The target was a bacterial polymerase nucleotidyl transferase domain-containing protein.

Target sequence: MSELRDHHCIDAATREAVQRFMARAKASPALPGVVVGAVLFGSRARGEQRPDSDADVAVLLAGDHACRVDVGLHLADIAFDLMLETDILIEAIPLWQDEWSHPERFSNPALIERIRHEGVFL

Starting minibinder sequence: MTPKKQKEVRAAVRKRLKAMHTMTRAQLSRELAEVDAIVAALVDQPEDQRLVARFMRRKLRRRLR

Predicted starting complex, target first:
């Protein structure tokens, strides 16, 4: 009962855009098998979005860390294409599961803690 | 936007994103001011360049946090 809130508040356009984004990320030759999930955060997760609000997405990655810059660039390539197709700008950040579990391992631990507090798994 | 133009714009965006990782905070702040002006329509630009500027603005703001 306590875990039912978040999925009902996400508008259809946001859900579709993130689902298409994640499908492409999971299919990417650069990232095969490492992408394990997505956490929507920010105004669209809180239900405070305007139609022109960005969609903030933490992309959860399994396994050993790869180059954060390169992974971020691959995610940004996909986000750019989705922006042209959907008019929703996805701000995707890569997070490895050990950083998700241990925020002190990330450069901005407070961000991960905020995502854990307000985020919606998609 | 044509598929050829889309590819060219995406390549330019990728190059700018990669360059951000070696920029000083002063350089990033100047870039942010330029894209803010485009997004706010203080500088006249085509719609695709406004979309690119909105994309770049988000990335720059995150780096400057």
């Amino acid at each position: 009962m306590s875990e039912l809130r978040d999925h009902h508040c996400i508008d259809a356009a946001t859900r579709e855009a993130v689902q298409r984004f994640m499908a492409r990320a999971k299919a990417s030759p650069a990232l095969p098998g490492v992408v394990v999930g997505a956490v929507l955060f920010g105004s669209r997760a809180r239900g405070e979005q305007r139609p022109d609000s960005d969609a903030d997405v933490a992309v959860l990655l399994a396994g050993d860390h790869a180059c954060r810059v390169d992974v971020g660039l691959h995610l940004a390539d996909i986000a750019f294409d989705l922006m042209l197709e959907t008019d929703i700008l996805i701000e995707a950040i890569p997070l490895w599961q050990d950083e998700w579990s241990h925020p002190e391992r990330f450069s901005n631990p407070a961000l991960i803690e905020r995502i854990r507090h307000e985020g919606v798994f998609l | 936007m044509t598929p050829k133009k889309q590819k060219e714009v995406r390549a330019a965006v990728r190059k700018r994103l990669k360059a951000m990782h070696t920029m000083t905070r002063a350089q990033l702040s100047r870039e942010l001011a330029e894209v803010d002006a485009i997004v706010a329509a203080l500088v006249d630009q085509p719609e695709d360049q406004r979309l690119v500027a909105r994309f770049m603005r988000r990335k720059l703001r995150r780096r400057l946090r």

All structures and binding changes described here were predicted by a computational model, not observed in experiments.

## Design 1: K59H

The starting binder served as the first reference, meaning the best design so far. K59H replaced a lysine in its helix 3 that lay against target E91 and formed a salt bridge with it.

Here the substitution lowered predicted binding. The variant could not be placed reliably on the target, but histidine is shorter and mostly uncharged, so it may have forfeited that bridge.

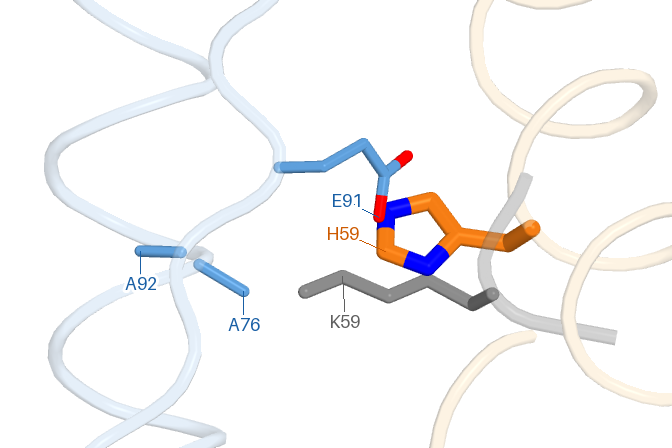
Binder substitution K59H, with the old side chain in gray, the new one in orange, and target A76, E91 and A92 in blue. Here and below, any dashes link polar atoms that lie close in one sampled model; the text goes by what most predictions agree on, which may be fewer bonds.

## Design 2: L17V, K18M, R54N

In binder helix 1, L17 rested on target L73, which binder K18 only grazed. In helix 3, R54 hydrogen-bonded to the backbone of target D52, paired with D54 and touched L89.

Together, L17V, K18M and R54N were a predicted regression from the reference. No dependable complex emerged. Removing positive charge near an acidic surface was a plausible cause, though no single substitution could be blamed.

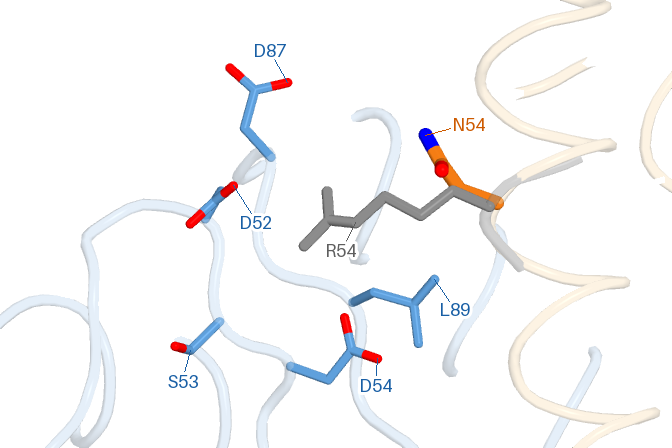
R54N, overlaid on the reference's pose, near target D52, D54 and L89.

## Design 3: Q6R, L51M, R58K

Binder Q6, in helix 1, touched target L84. In helix 3, L51 met target M83, while R58 lay against target E91 and formed salt bridges with D54 and D56.

Given Q6R, L51M and R58K, the model expected greatly improved binding, and this design became the reference. Binder R6 kept target L84 and added a salt bridge to D81, and M51 reached target D87 as well as M83. Binder K58 paired with target D54 and leaned on L89, while R54 lost its hydrogen bond to target D52. Better charge pairing or a better fit could have explained the gain, but the contributions were not separable.

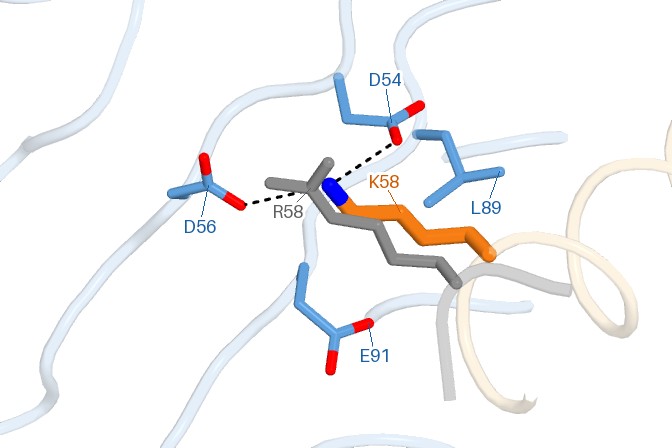
R58K among target D54, D56, L89 and E91.

## Design 4: F55L, K58R, K59V

Binder F55, in helix 3, nestled among target A76, A79, F80, M83 and L89. Nearby, binder K58 and K59 formed salt bridges with target D54 and E91, respectively.

Here F55L, K58R and K59V sharply lowered predicted binding. Binder L55 retained only target L89, and V59 held target E91 through a backbone hydrogen bond alone. Binder R58 paired with target D54, D56 and E91, which apparently could not offset the lost hydrophobic packing and lysine salt bridge.

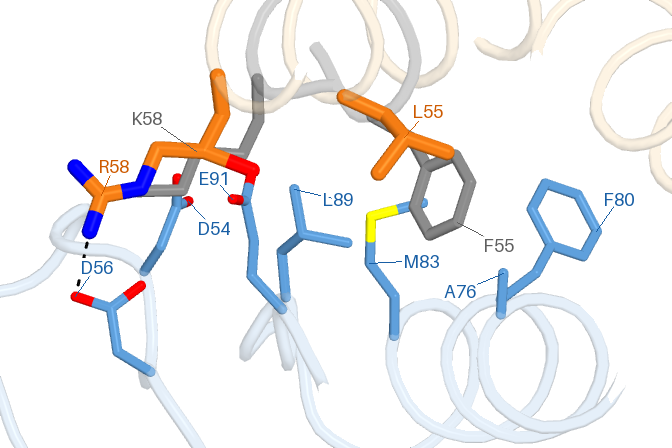
K58R and F55L with target D54, D56, A76, F80, M83, L89 and E91.

## Design 5: R14N

R14N replaced a helix 1 arginine that lay along target L73, hydrogen-bonded to its backbone and to H74, and formed a salt bridge with D77.

The computed result was a large step back from the reference, with no trustworthy binding geometry. Asparagine, being short and neutral, probably could not reproduce that network.

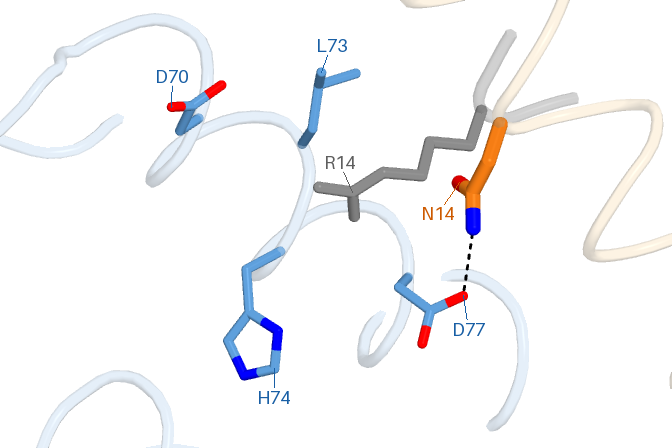
R14N beside target L73, H74 and D77.

## Design 6: R6L, R14Y, R62S

Each substitution removed a binder arginine from a salt bridge: R6 with target D81, R14 with target D77, and helix 3's R62 with target D56.

Given R6L, R14Y and R62S, the model expected much weaker binding and settled on no clear arrangement. The lost charge pairs were a likely cause, and design 5 suggested that losing R14 might have been enough.

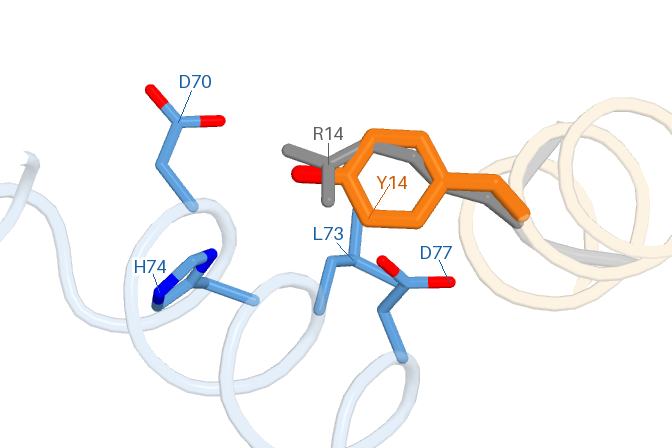
R14Y near target L73, H74 and D77.

## Design 7: M51S

M51S put a small polar residue in helix 3, where methionine had touched target M83 and D87.

Here the substitution kept predicted binding about steady, and the reference retained M51. Serine still met target M83 but no longer D87, suggesting that a long side chain contributed little at this position.

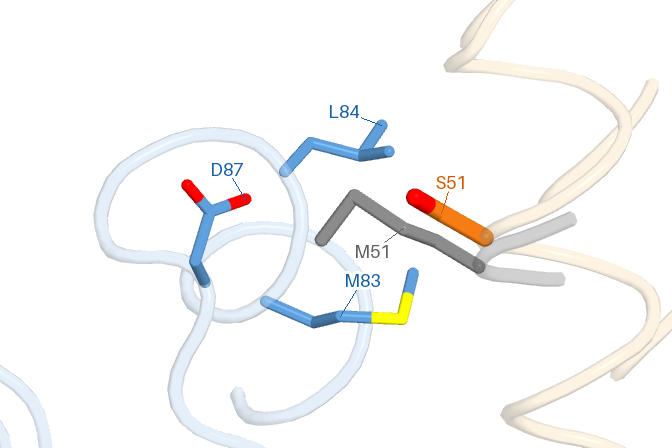
M51S facing target M83, L84 and D87.

## Design 8: H21W

H21W enlarged a helix 1 side chain that rested against target V69.

In the prediction, this design fell behind the reference. Tryptophan still touched target V69 and found no new partner, so the contacts did not explain the decline.

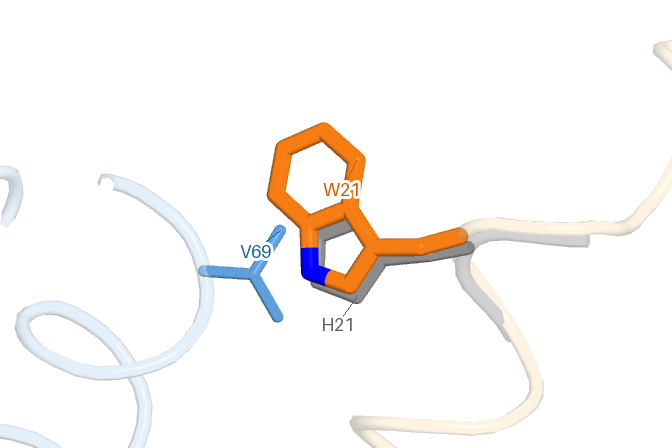
H21W next to target V69.

## Design 9: K18F

K18F placed an aromatic ring in helix 1, where the reference's lysine lay against target L73.

With this substitution, expected binding was greatly diminished. Phenylalanine touched both target V69 and L73, and binder E47 no longer sat near the like charge of target D87. Neither change looked harmful, so the cost may have come from removing a positive charge.

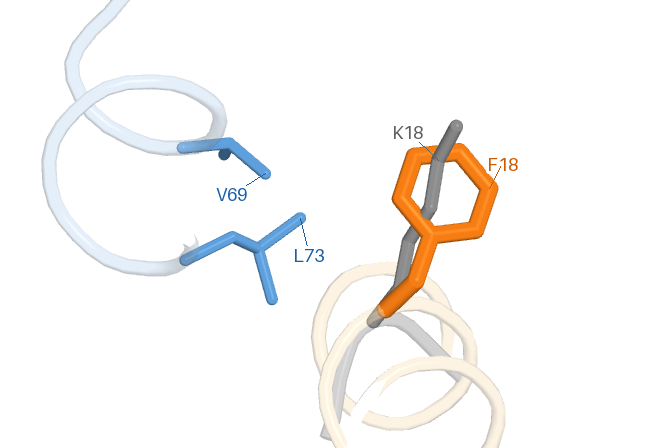
K18F alongside target V69 and L73.

## Design 10: R14E

R14E reversed the charge of the helix 1 residue that engaged target L73, H74 and D77.

Here the substitution cut predicted binding severely and left the binder's placement uncertain. Glutamate would be expected to repel target D77, but neutral asparagine had also fared badly, pointing to the loss of arginine's interactions as the shared cause.

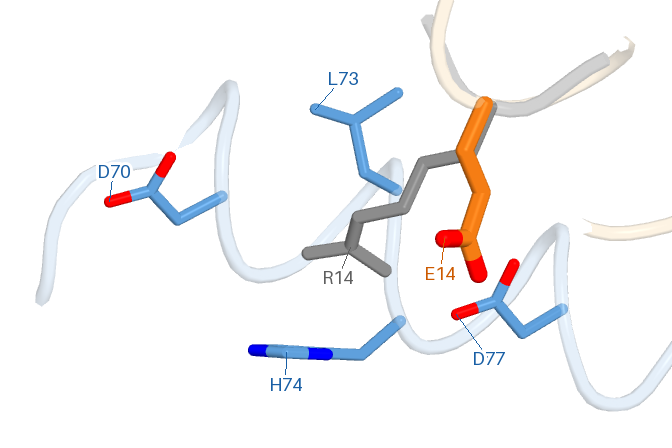
R14E, superimposed on the reference's pose, with target D70, L73, H74 and D77.

## Design 11: E47K

E47K reversed a charge in helix 3, where the glutamate sat close to target D87.

This was a predicted improvement on the reference and was carried forward. Binder K47 lay against target D87 and formed a salt bridge, probably turning repulsion into attraction. Elsewhere, binder D48 gained contact with target L84, and binder R54 bonded to target D54 and the backbone of D52.

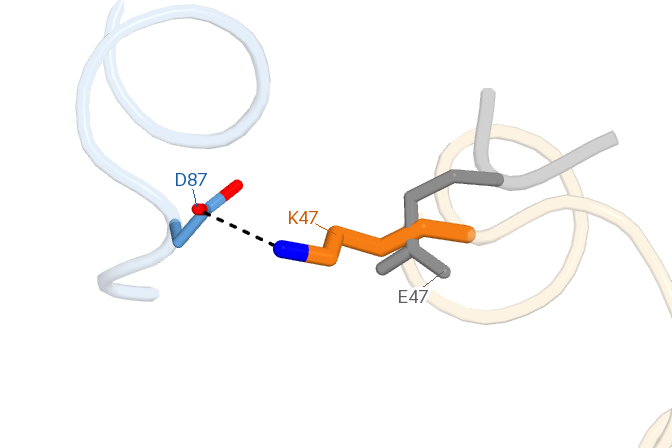
E47K opposite target D87.

## Design 12: H21M, M51I, R62I

Binder H21 touched target V69, M51 touched target M83 and D87, and R62 formed salt bridges with target D56 and E91.

Given H21M, M51I and R62I, the model expected far poorer binding. Binder M21 kept target V69, I51 met target F80, M83 and L84, and I62 merely rested on target E91. Other contacts shifted too, including the loss of binder R54's bond to target D52. Losing the R62 salt bridges plausibly mattered, although that substitution was never tested alone.

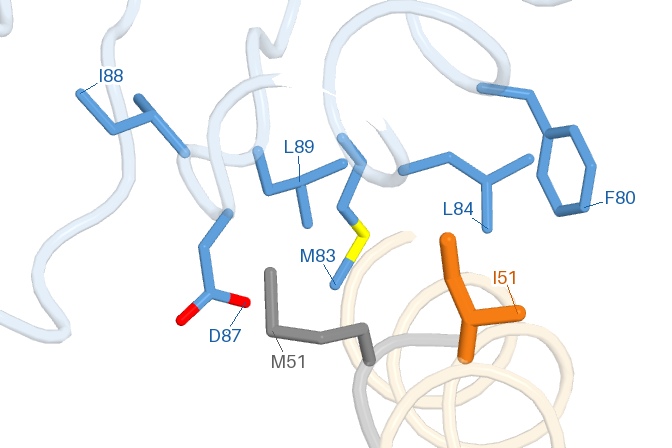
M51I amid target F80, M83, L84 and D87.

## Design 13: R65Q

R65Q changed the binder's C-terminal residue, which lay in a loop and had no lasting contact with the target.

Here the substitution raised predicted binding, and the design became the reference. Glutamine found no stable partner either, but binder R62 now touched target F41. The benefit may have been indirect, and the contacts offered no firmer explanation.

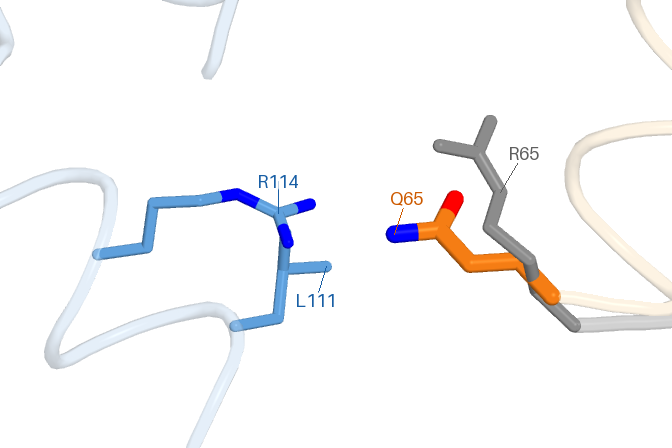
R65Q shown with target L111 and R114.

## Design 14: R6Q

R6Q restored the starting residue in helix 1. In the current reference, the arginine touched target L84 and paired with E85.

The prediction showed essentially no change from the reference, so R6 stayed. Glutamine kept target L84 and hydrogen-bonded to D81, apparently an adequate exchange. Together with design 7, this hinted that R58K had mattered most in design 3, without proving it.

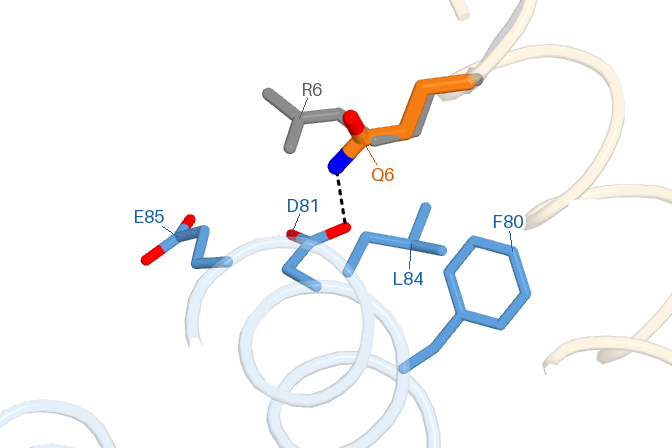
R6Q near target F80, D81, L84 and E85.

## Design 15: V13A, R14K, K58R

In helix 1, V13 brushed target F80, and R14 bonded to target D77 and the L73 backbone. Binder K58 paired with target D54 and D56 and touched L89 and E91.

Given V13A, R14K and K58R, expected binding dropped steeply. Binder A13 still grazed target F80, K14 kept the salt bridge but lost the backbone hydrogen bond, and R58 kept its bridges but left target L89. Binder F55 also lost target A79, and R62 lost target F41. Since charge was preserved, side-chain shape and hydrogen bonding probably mattered, though the blame could not be divided.

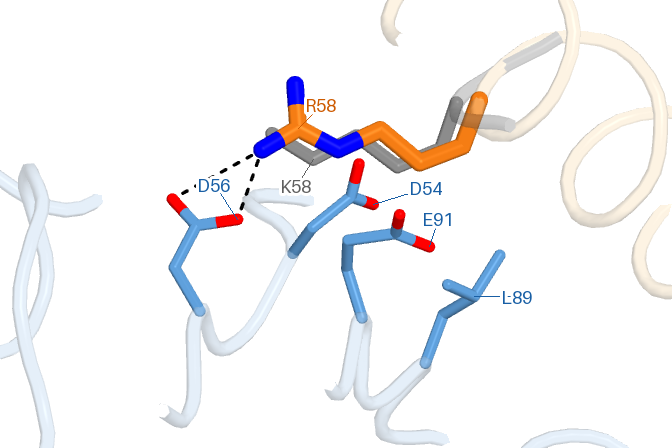
K58R with target D54, D56, L89 and E91.

## Design 16: K59H

K59H was now made in the current reference, where the lysine still formed a salt bridge with target E91.

Here it left predicted binding roughly level, and K59 was retained. Histidine touched target E91 without the bridge, binder R62 gained packing against E91, and binder L17 lost target L73. The contrast with design 1 suggested that this interface could better absorb the missing bridge.

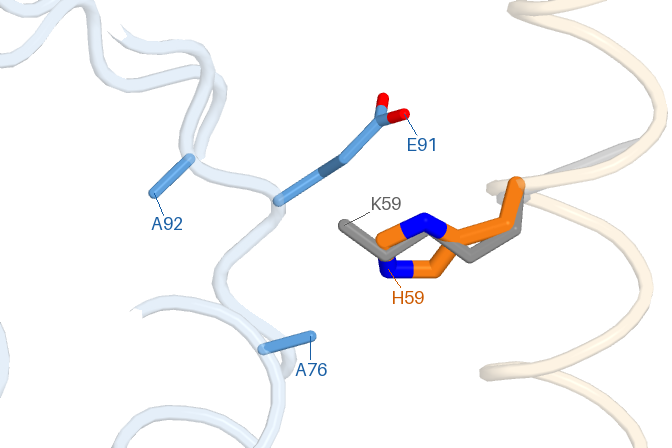
K59H beside target A76, E91 and A92.

## Design 17: K58Y

K58Y replaced the helix 3 lysine that paired with target D54 and D56 and lay across L89 and E91.

The modelled outcome was a large regression from the reference. Tyrosine only skimmed target D54, and binder R62 lost both its contact with target F41 and its bridge to E91. A bulky neutral ring seemed poorly suited to this acidic cluster.

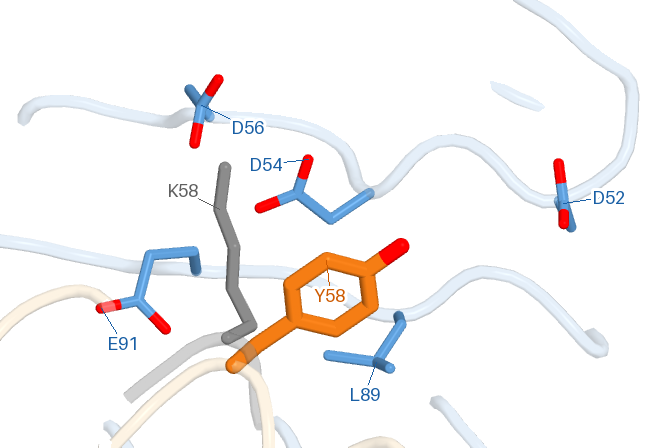
K58Y among target D52, D54, D56, L89 and E91.

## Design 18: V9M

V9M lengthened a helix 1 side chain that sat against target F80.

Given this substitution, the model expected largely unaltered binding, and V9 was kept. Methionine made only glancing contact with target F80, suggesting that close packing here was not critical.

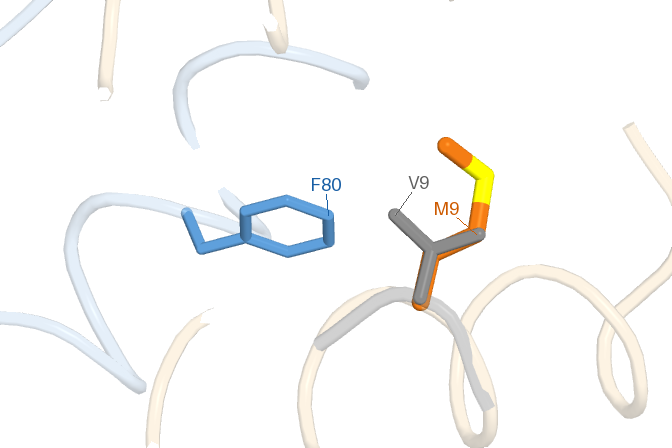
V9M next to target F80.

## What the predictions favored

Design 13 was the best overall, with predicted binding far above that of the start. It carried Q6R, E47K, L51M, R58K and R65Q.

Its sequence: MTPKKRKEVRAAVRKRLKAMHTMTRAQLSRELAEVDAIVAALVDQPKDQRMVARFMRKKLRRRLQ

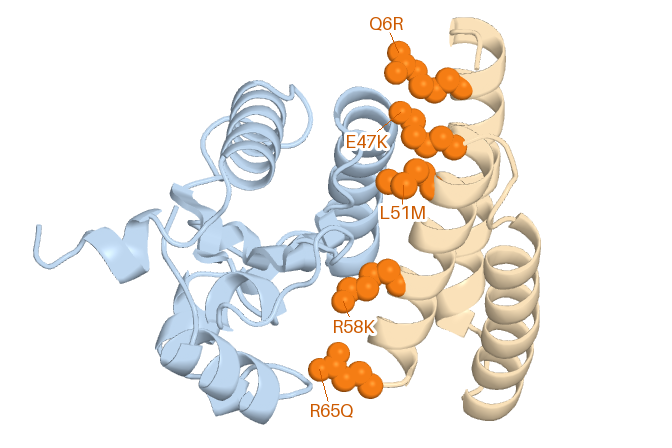
The whole final complex, with the target in pale blue, the binder in pale orange, and side chains that differ from the start as orange spheres.

The predictions favored a binder that covered the target's hydrophobic patch around F80, M83 and L89 and met the surrounding acidic residues with positive charges. Binder F55 supplied a large aromatic ring for the patch, although it was only changed alongside other residues. Single substitutions gave the clearest support for arginine at binder position 14, facing target D77 and the L73 backbone, and for lysine at 18, 47 and 58, facing target L73, D87 and the D54 and D56 pair, respectively. Binder R10, R54 and R62 added salt bridges whose individual worth was not isolated.

Binder positions 6, 9 and 51 tolerated the single substitutions tried, position 59 accepted histidine only in the later background, and glutamine was preferred to arginine at 65. The predictions argued against acidic side chains facing target D77 or D87, against the aromatic replacements tried at binder positions 18, 21 and 58, and against assuming that lysine and arginine were interchangeable.